# Designing a minibinder for a DUF1492 domain-containing protein

Target sequence: MGRNQTKADMLLKELKAIKTNTIELEKDIEATRGSVLSSPQWNDMKVSGGIKQSQTDKNVAIIDRCDTQIEQIQKNLKRKSEILKMIYQLEDKEHQNVLLAGYVNCETFDDACDSLKMSKAKYFTIKRKAIEKLNILI

Starting binder: MDEEKIIKILSIPLDITLVILRVIDKISSDEDPIDEDIVEELYEKLVQLKEELKEIKKEIEGS

Here is the predicted structure of the unmutated complex.
């Protein structure tokens, strides 16, 4: 833990990273789905140095990628659930909602303020208090 | 199993994976505490999906 960051700050950064990873994972799965439809013509285009990989090897690689993607979803699900459980232990519902808006539901804190219909000053005041309380619980 | 059948069989698990990912994002985004039973159910469906991929892999490697 860095001296300038608390446990709650690191936990919330992890929660935000899961959101970013989920966005990237969705794009990855969509690309993998698109590649499943790739034409046999692709193999002919690879003939310049000989075909190095059988179609079986390519299909197995797609399956292994799907398996890895599913493992990442499982890890994200468990860890996100663990962190959210800690946030829901906060006694003040407004503290919970401020953290959820900023770290789960919205991409930016400006969007979180808009979502909660809150001024920036009010939002960050409540957020600071929520983080302080969260540090006591973890 | 021929290549065309493999492609069709793989598209279903990928579609289901994508739907599950989007459901996870939705159920964790709101005002209410996450239902742990739903989390476990989604986790178990992902386990089932991995098992299906393992079986498809065995068929491909065995042919």
């Amino acid at each position: 833990m860095g001296r300038n960051q608390t446990k709650a700050d690191m936990l919330l950064k992890e929660l935000k990273a899961i959101k970013t990873n989920t966005i990237e994972l969705e794009k990855d799965i969509e690309a993998t789905r698109g590649s499943v439809l790739s034409s046999p013509q692709w193999n002919d285009m690879k003939v310049s140095g000989g075909i190095k990989q059988s179609q079986t090897d390519k299909n197995v690689a797609i399956i292994d990628r799907c398996d890895t993607q599913i493992e990442q979803i499982q890890k994200n699900l468990k860890r996100k659930s663990e962190i959210l459980k800690m946030i829901y232990q906060l006694e003040d519902k407004e503290h919970q909602n401020v953290l959820l808006a900023g770290y789960v539901n919205c991409e930016t804190f400006d969007d979180a303020c808009d979502s909660l219909k809150m001024s920036k000053a009010k939002y960050f005041t409540i957020k600071r208090k929520a983080i302080e309380k969260l540090n006591i619980l973890i | 199993m021929d290549e065309e059948k493999i492609i069709k069989i793989l598209s279903i698990p990928l579609d289901i994976t994508l739907v599950i990912l989007r459901v996870i994002d939705k159920i964790s985004s709101d005002e209410d505490p996450i239902d742990e039973d739903i989390v476990e159910e989604l986790y178990e469906k992902l386990v089932q999906l991995k098992e299906e991929l393992k079986e498809i892999k065995k068929e491909i490697e065995g042919s």

Nothing here has been measured: every structure and every effect on binding is a model's prediction.

## Along the binder's two helices

Consider L18M, in the first helix. Does this swap raise, lower or preserve predicted binding? It lowers it sharply. Leu18 rests against the target's Glu26, Ile29 and Glu30, whereas Met18 meets the target's Arg33 in a shifted pose, and the binder's Asp15 loses its salt bridge to that arginine. Branched leucine probably holds the helix in register better than flexible methionine.

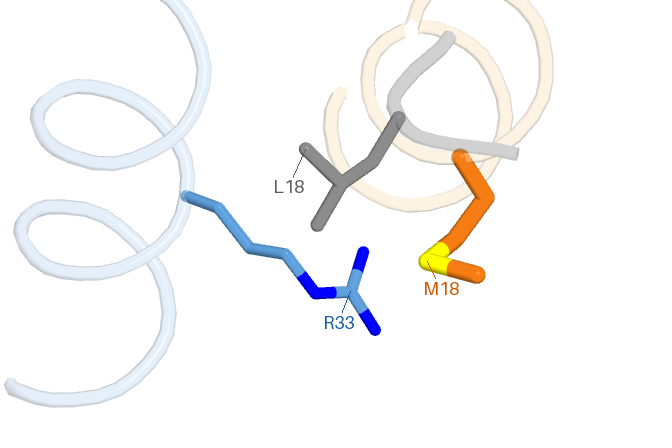
L18M near the target's Arg33, with the designs superimposed, the old side chain gray, the new one orange and target residues blue. These views use one predicted model apiece and draw its polar contacts as dashes; the text follows the consensus of the predictions, so the two can differ.

Does I7N/K50R, one swap in each helix, make the binder stick better in the model? No, it makes binding worse. Ile7 grazes the target's Val36 and Leu37, while polar Asn7 finds no lasting partner. Arg50 keeps lysine's salt bridge to the target's Asp67 and adds a hydrogen bond to Gln74, but loses the bridge to Glu71. This trial cannot separate the two swaps.

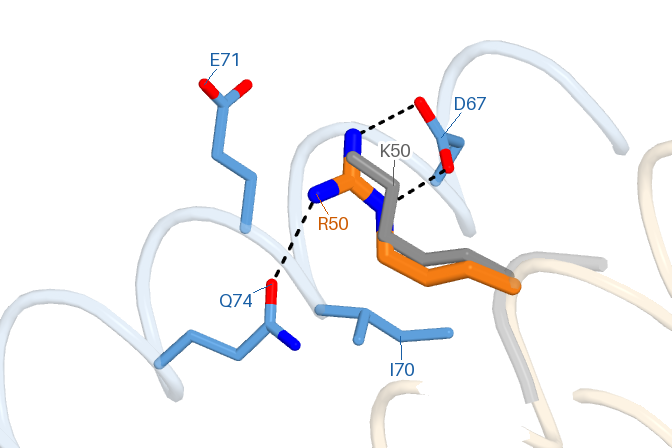
K50R beside the target's Asp67, Ile70, Glu71 and Gln74.

If the best design so far acquires K57N, in the second helix, which way does predicted binding move? Steeply downward. Lys57 lays its hydrocarbon stem on the target's Ile63 and pairs its charge with Asp64. The variant cannot be placed reliably, so its contacts are unknown, but short, neutral asparagine seems ill suited to either job.

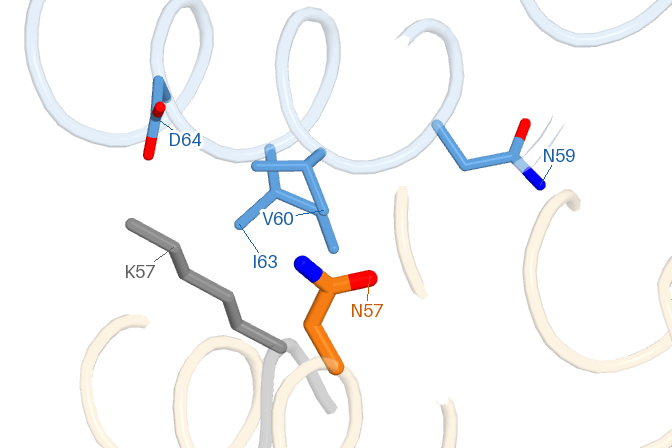
K57N, superimposed on the earlier pose, with the target's Asn59, Val60, Ile63 and Asp64.

Say we engineer K50R/E61L into the second helix. Is a gain, a loss or no real change predicted? No real change. Arg50 now keeps lysine's bridges to the target's Asp67 and Glu71 while reaching Gln74, and Leu61 touches the target's Val60 just as glutamate does. This casts some suspicion on I7N in the previous pair, although arginine's contacts differ between the two.

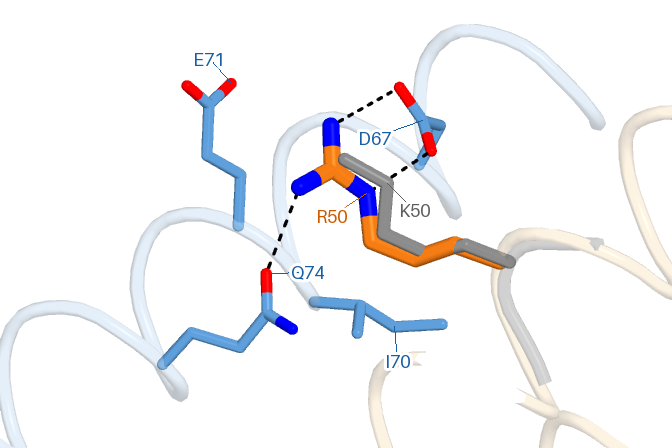
K50R among the target's Asp67, Ile70, Glu71 and Gln74.

Consider K57V. Is predicted binding raised, lowered or preserved? It is greatly lowered. Valine retains the contact with the target's Ile63 but cannot form lysine's salt bridge to Asp64. Together with the asparagine result, this suggests that the position needs reach and positive charge, though both replacements also suit a helix less well.

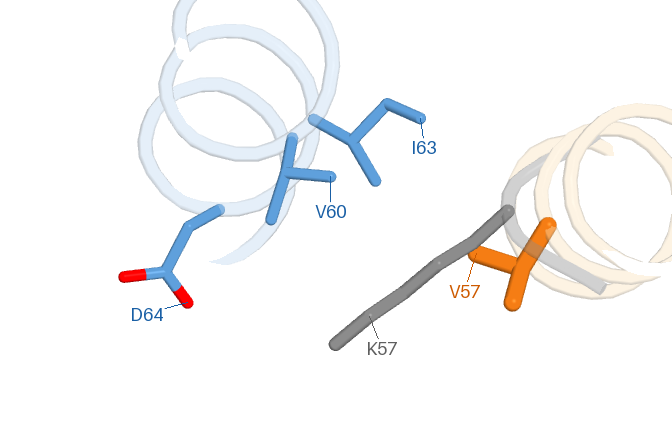
K57V beside the target's Val60, Ile63 and Asp64.

Does L10M, in the first helix, help the modelled binder hold on? No, binding becomes much worse. Leu10 contacts the target's Val36 and Ile63, but Met10 turns to the target's Gln41, Trp42, Met45 and Ile51. The pose moves, the binder's Leu14 leaves the target's Thr32 and Cys66, and the salt bridge to the target's Arg33 breaks. The new contacts apparently cannot make up for the original fit.

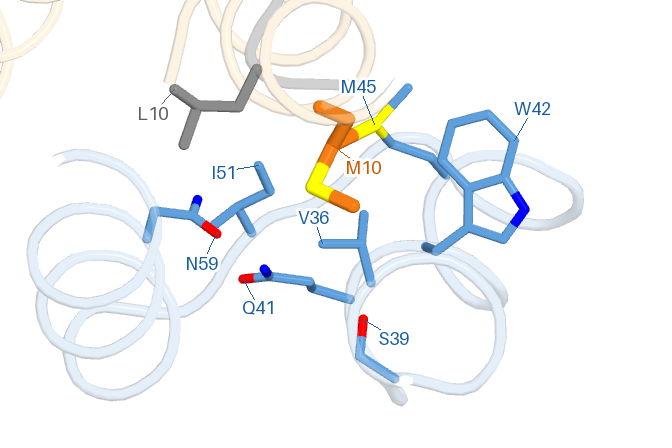
L10M, with the designs superimposed, near target residues including Val36, Gln41, Trp42, Met45 and Ile51.

Suppose the second helix acquires L46T. Where does predicted binding go? Downward. Leu46 covers the target's Ile70, Ile73 and Gln74. Smaller, polar threonine makes a hydrogen bond to Gln74 but gives up the isoleucines, which is probably a poor exchange on such a hydrophobic patch.

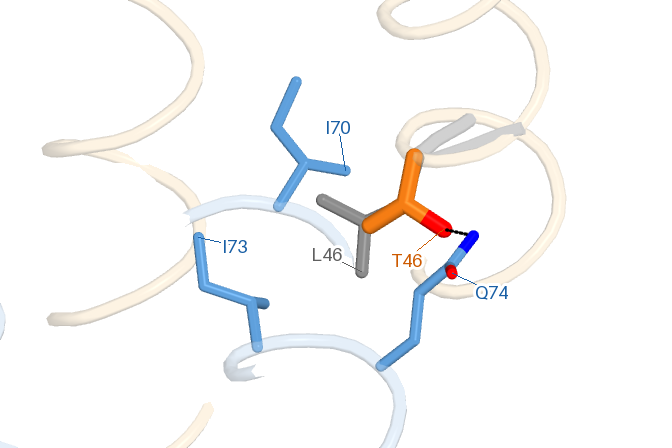
L46T facing the target's Ile70, Ile73 and Gln74.

## The first helix and the loop

Say we introduce D15P/E31N, in the first helix and the connecting loop. Does the model see a gain, a loss or no real change? A loss. Pro15 forfeits aspartate's salt bridge to the target's Arg33, and proline also tends to disrupt helices. Asn31 only brushes the target around Lys93, with which Glu31 makes a backbone hydrogen bond. Either swap could be responsible.

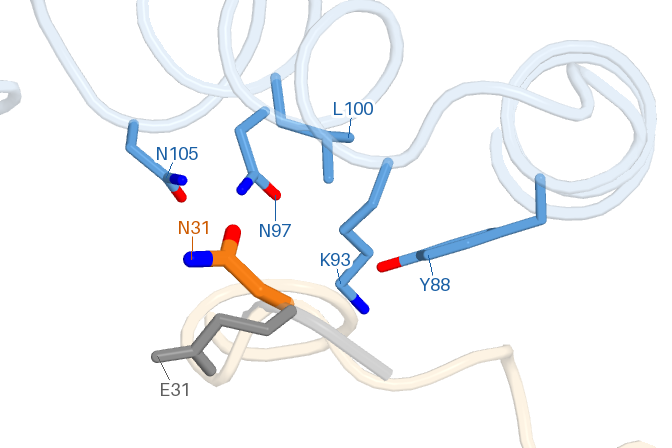
E31N near the target's Tyr88, Lys93, Asn97, Leu100 and Asn105.

Consider E3G, at the start of the first helix. Does it raise, lower or preserve predicted binding? It preserves it. Glu3 forms a hydrogen bond with the target's Asn59, and glycine makes no lasting contact. A polar contact at the fringe probably adds little because water can take its place.

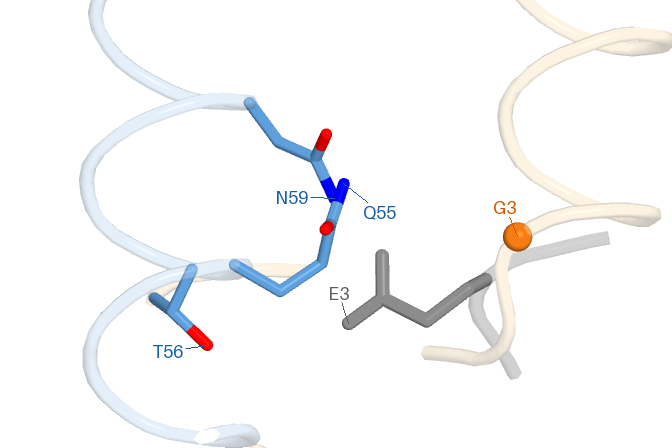
E3G near the target's Gln55, Thr56 and Asn59.

Does S28G, in the loop, make the binder stick better in the model? Yes, it improves binding. Ser28 leans on the target's Leu84, which Gly28 merely skims, but the binder's neighboring Ile27 gains a backbone hydrogen bond to the target's Lys80. Glycine permits backbone angles that other residues resist, so it may let the loop settle more comfortably. S28G is carried forward into the new best design so far.

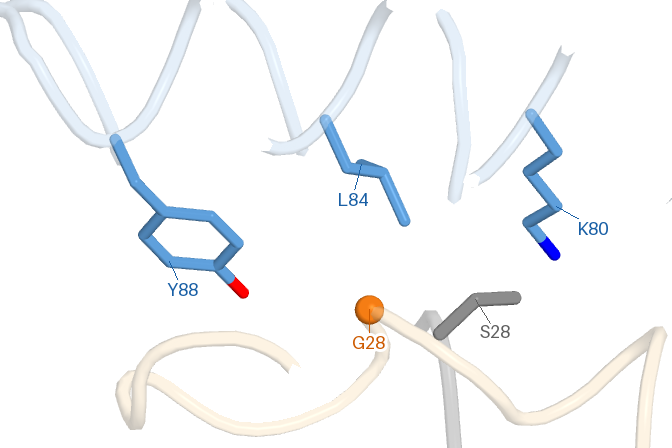
S28G beside the target's Lys80, Leu84 and Tyr88.

If that design acquires L14F/G28K, in the first helix and loop, which way does predicted binding move? Far downward. Leu14 nestles against the target's Thr32, Arg33 and Cys66, while Phe14 only grazes Arg33 in a displaced pose that also breaks the salt bridge from the binder's Asp15. Lys28 makes faint contact with the target's Lys80 and Asn105. The ring may be too bulky, or lysine may stiffen the loop and bring like charges together; the trial cannot say which.

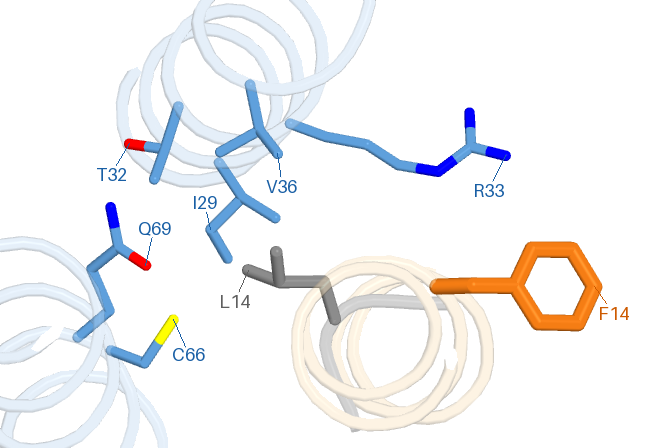
L14F near the target's Ile29, Thr32, Arg33, Val36, Cys66 and Gln69.

## The helical face and its edges

Say we engineer L14I/Y43W, one swap in each helix. Is the prediction a gain, a loss or no real change? A gain. Ile14 keeps leucine's contacts with the target's Arg33 and Cys66 but lets go of Thr32. Trp43 covers the target's Gln74 and Leu77 as tyrosine does, and the binder's Leu42 now also meets Leu77. A snugger hydrophobic fit is plausible, but neither swap can be credited alone. Both join S28G in the best design so far.

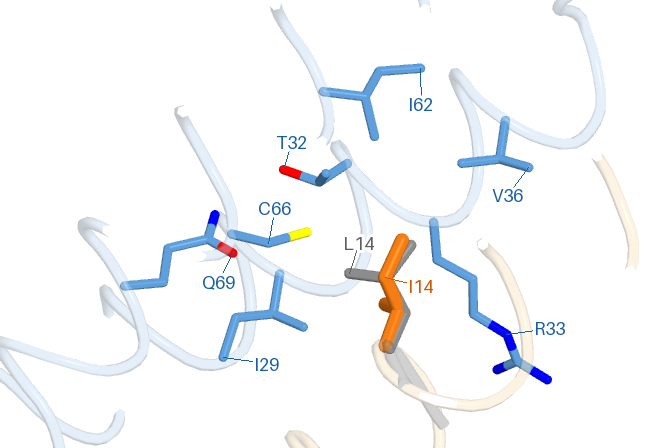
L14I among target residues including Thr32, Arg33 and Cys66.

Consider L46F, in the second helix. Does predicted binding rise, fall or hold? It falls a long way. Phenylalanine touches the same target residues as leucine, Ile70, Ile73 and Gln74, but the binder's Trp43 loses the target's Leu77. The ring may crowd its neighbors. Since threonine also fares worse here, the site seems to need both leucine's size and its hydrophobicity.

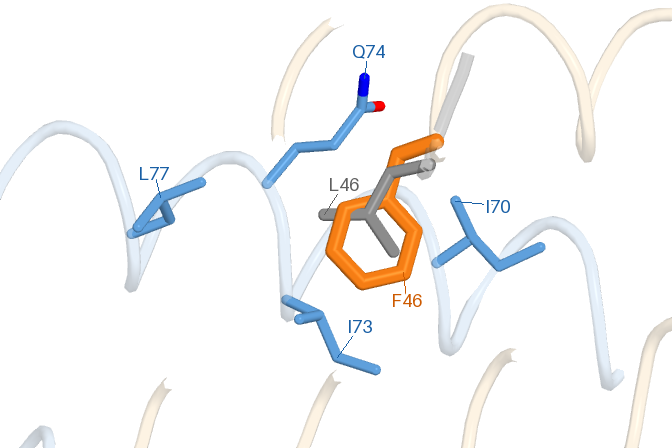
L46F beside the target's Ile70, Ile73, Gln74 and Leu77.

Does K50R on its own improve the modelled grip? No, binding stays roughly where it was. Arginine preserves lysine's salt bridges to the target's Asp67 and Glu71 and its contact with Ile70, adding a hydrogen bond to Gln74 without evident benefit. Either long, positive side chain seems to serve, which further suggests that I7N caused the earlier loss.

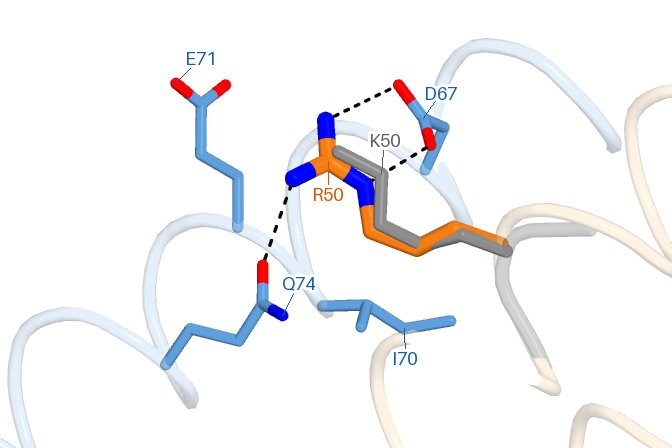
K50R with the target's Asp67, Ile70, Glu71 and Gln74.

Imagine the best design so far with D15R/L42R, one swap in each helix. Which direction does predicted binding take? Downward. Arg15 replaces aspartate's salt bridge to the target's Arg33 with a glancing encounter between like charges. Arg42 largely abandons leucine's hydrophobic contact with the target's Leu77. Both look unfavorable, but their shares of the loss are unknown.

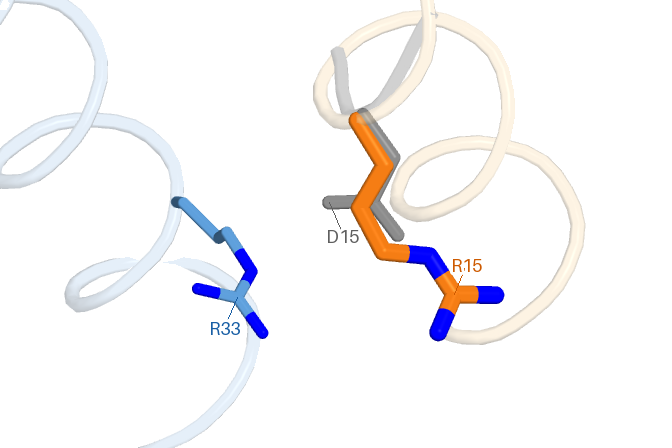
D15R beside the target's Arg33.

Say we put L53F into the second helix. Is a gain, a loss or no real change expected? No real change. Phe53 keeps leucine's contacts with the target's Ile63 and Cys66 and extends to Ile70, while the binder's Ser11 gains a hydrogen bond to the target's Arg33. There seems to be room for a ring here, though the added contacts bring no clear advantage. Leucine stays.

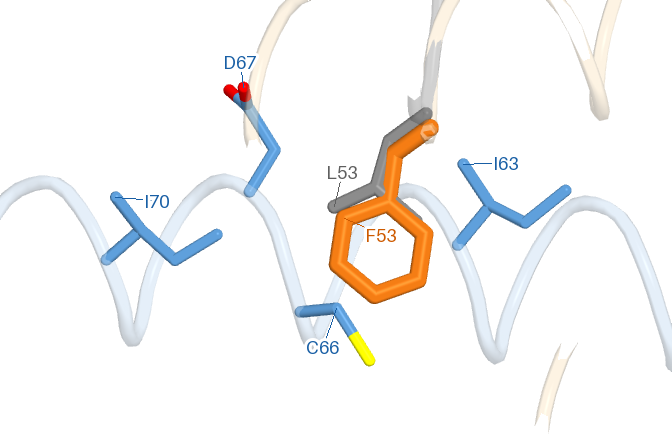
L53F among the target's Ile63, Cys66, Asp67 and Ile70.

Consider D30L, in the loop. Does it raise, lower or preserve predicted binding? It preserves it. Asp30 makes a backbone hydrogen bond with the target's Tyr88, whereas Leu30 settles against the target's Asn97 and Leu100, and the binder's Pro33 slips off Tyr88. The gains and losses may simply cancel, and the swap is not kept.

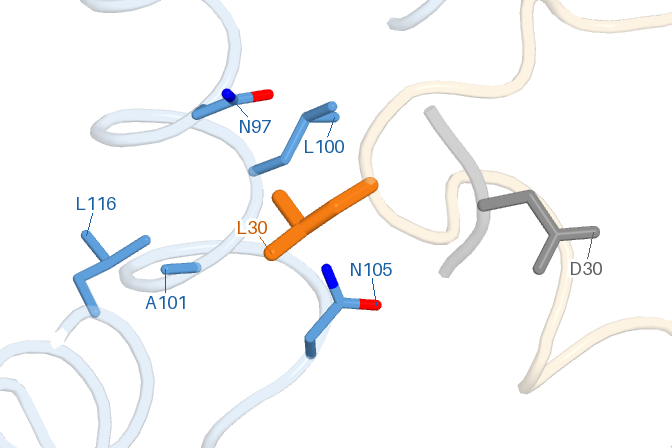
D30L near the target's Asn97, Leu100, Ala101, Asn105 and Leu116.

Does W43L, in the second helix, make the binder stick better in the model? No, binding is about the same. Leucine keeps tryptophan's contact with the target's Leu77 and trades Gln74 for Lys78. Covering Leu77 therefore seems not to require a large ring. This hints that L14I matters in the earlier gain, although that swap is never tested alone. Tryptophan stays.

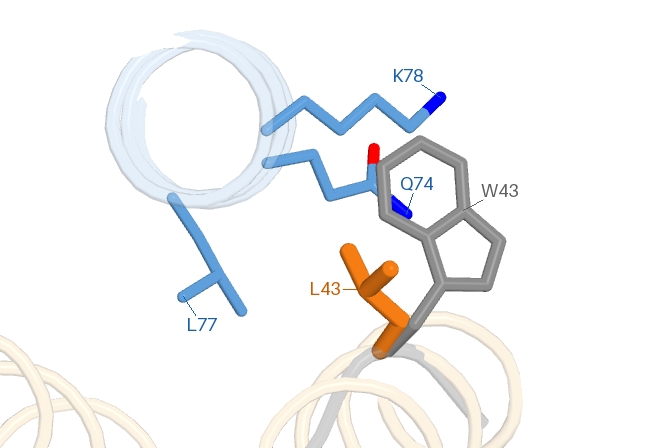
W43L beside the target's Gln74, Leu77 and Lys78.

## What the target wants from a binder

The best design overall carries L14I, S28G and Y43W. It is predicted to bind better than the starting design, and its interface is modelled with confidence.

Final binder: MDEEKIIKILSIPIDITLVILRVIDKIGSDEDPIDEDIVEELWEKLVQLKEELKEIKKEIEGS

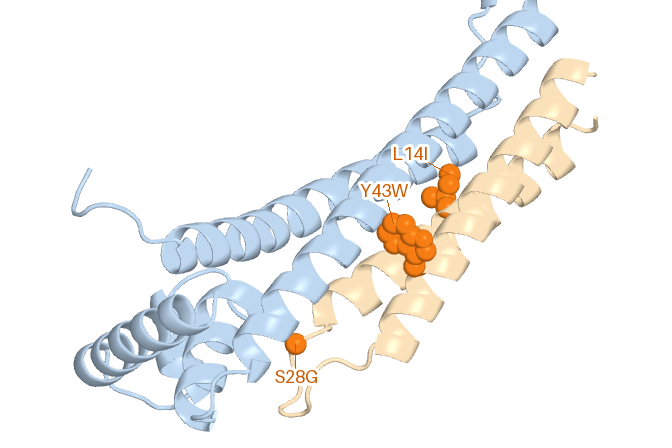
The whole final complex, with the target pale blue, the binder pale orange and the side chains that differ from the start as orange spheres.

The predictions favor branched, medium-sized hydrophobic side chains along the binder's helices: Leu10 against the target's Val36 and Ile63, Ile14 against Arg33 and Cys66, Leu18 against Ile29, and Leu46 against Ile70 and Ile73. Shape appears to matter as much as hydrophobicity. Binder positions 43 and 53 are more forgiving, accepting either leucine or an aromatic ring.

Beside these contacts, the predictions favor matching the target's charges, with lysine at binder position 57 for the target's Asp64 and lysine or arginine at 50 for its Asp67 and Glu71. Aspartate at binder position 15, facing the target's Arg33, also looks worth keeping, as do the hydrophobic Ile7 and Leu42, though these are only tested in paired swaps. In the binder's loop, the predictions favor glycine at 28, apparently because it helps the backbone meet the target's Lys80.

The swaps to avoid, on these predictions, are methionine at binder positions 10 and 18, threonine or phenylalanine at 46, and short, neutral residues at 57. Phenylalanine at 14 with lysine at 28 is also disfavored. Extra contacts alone are a poor guide, since several swaps add them with no predicted gain.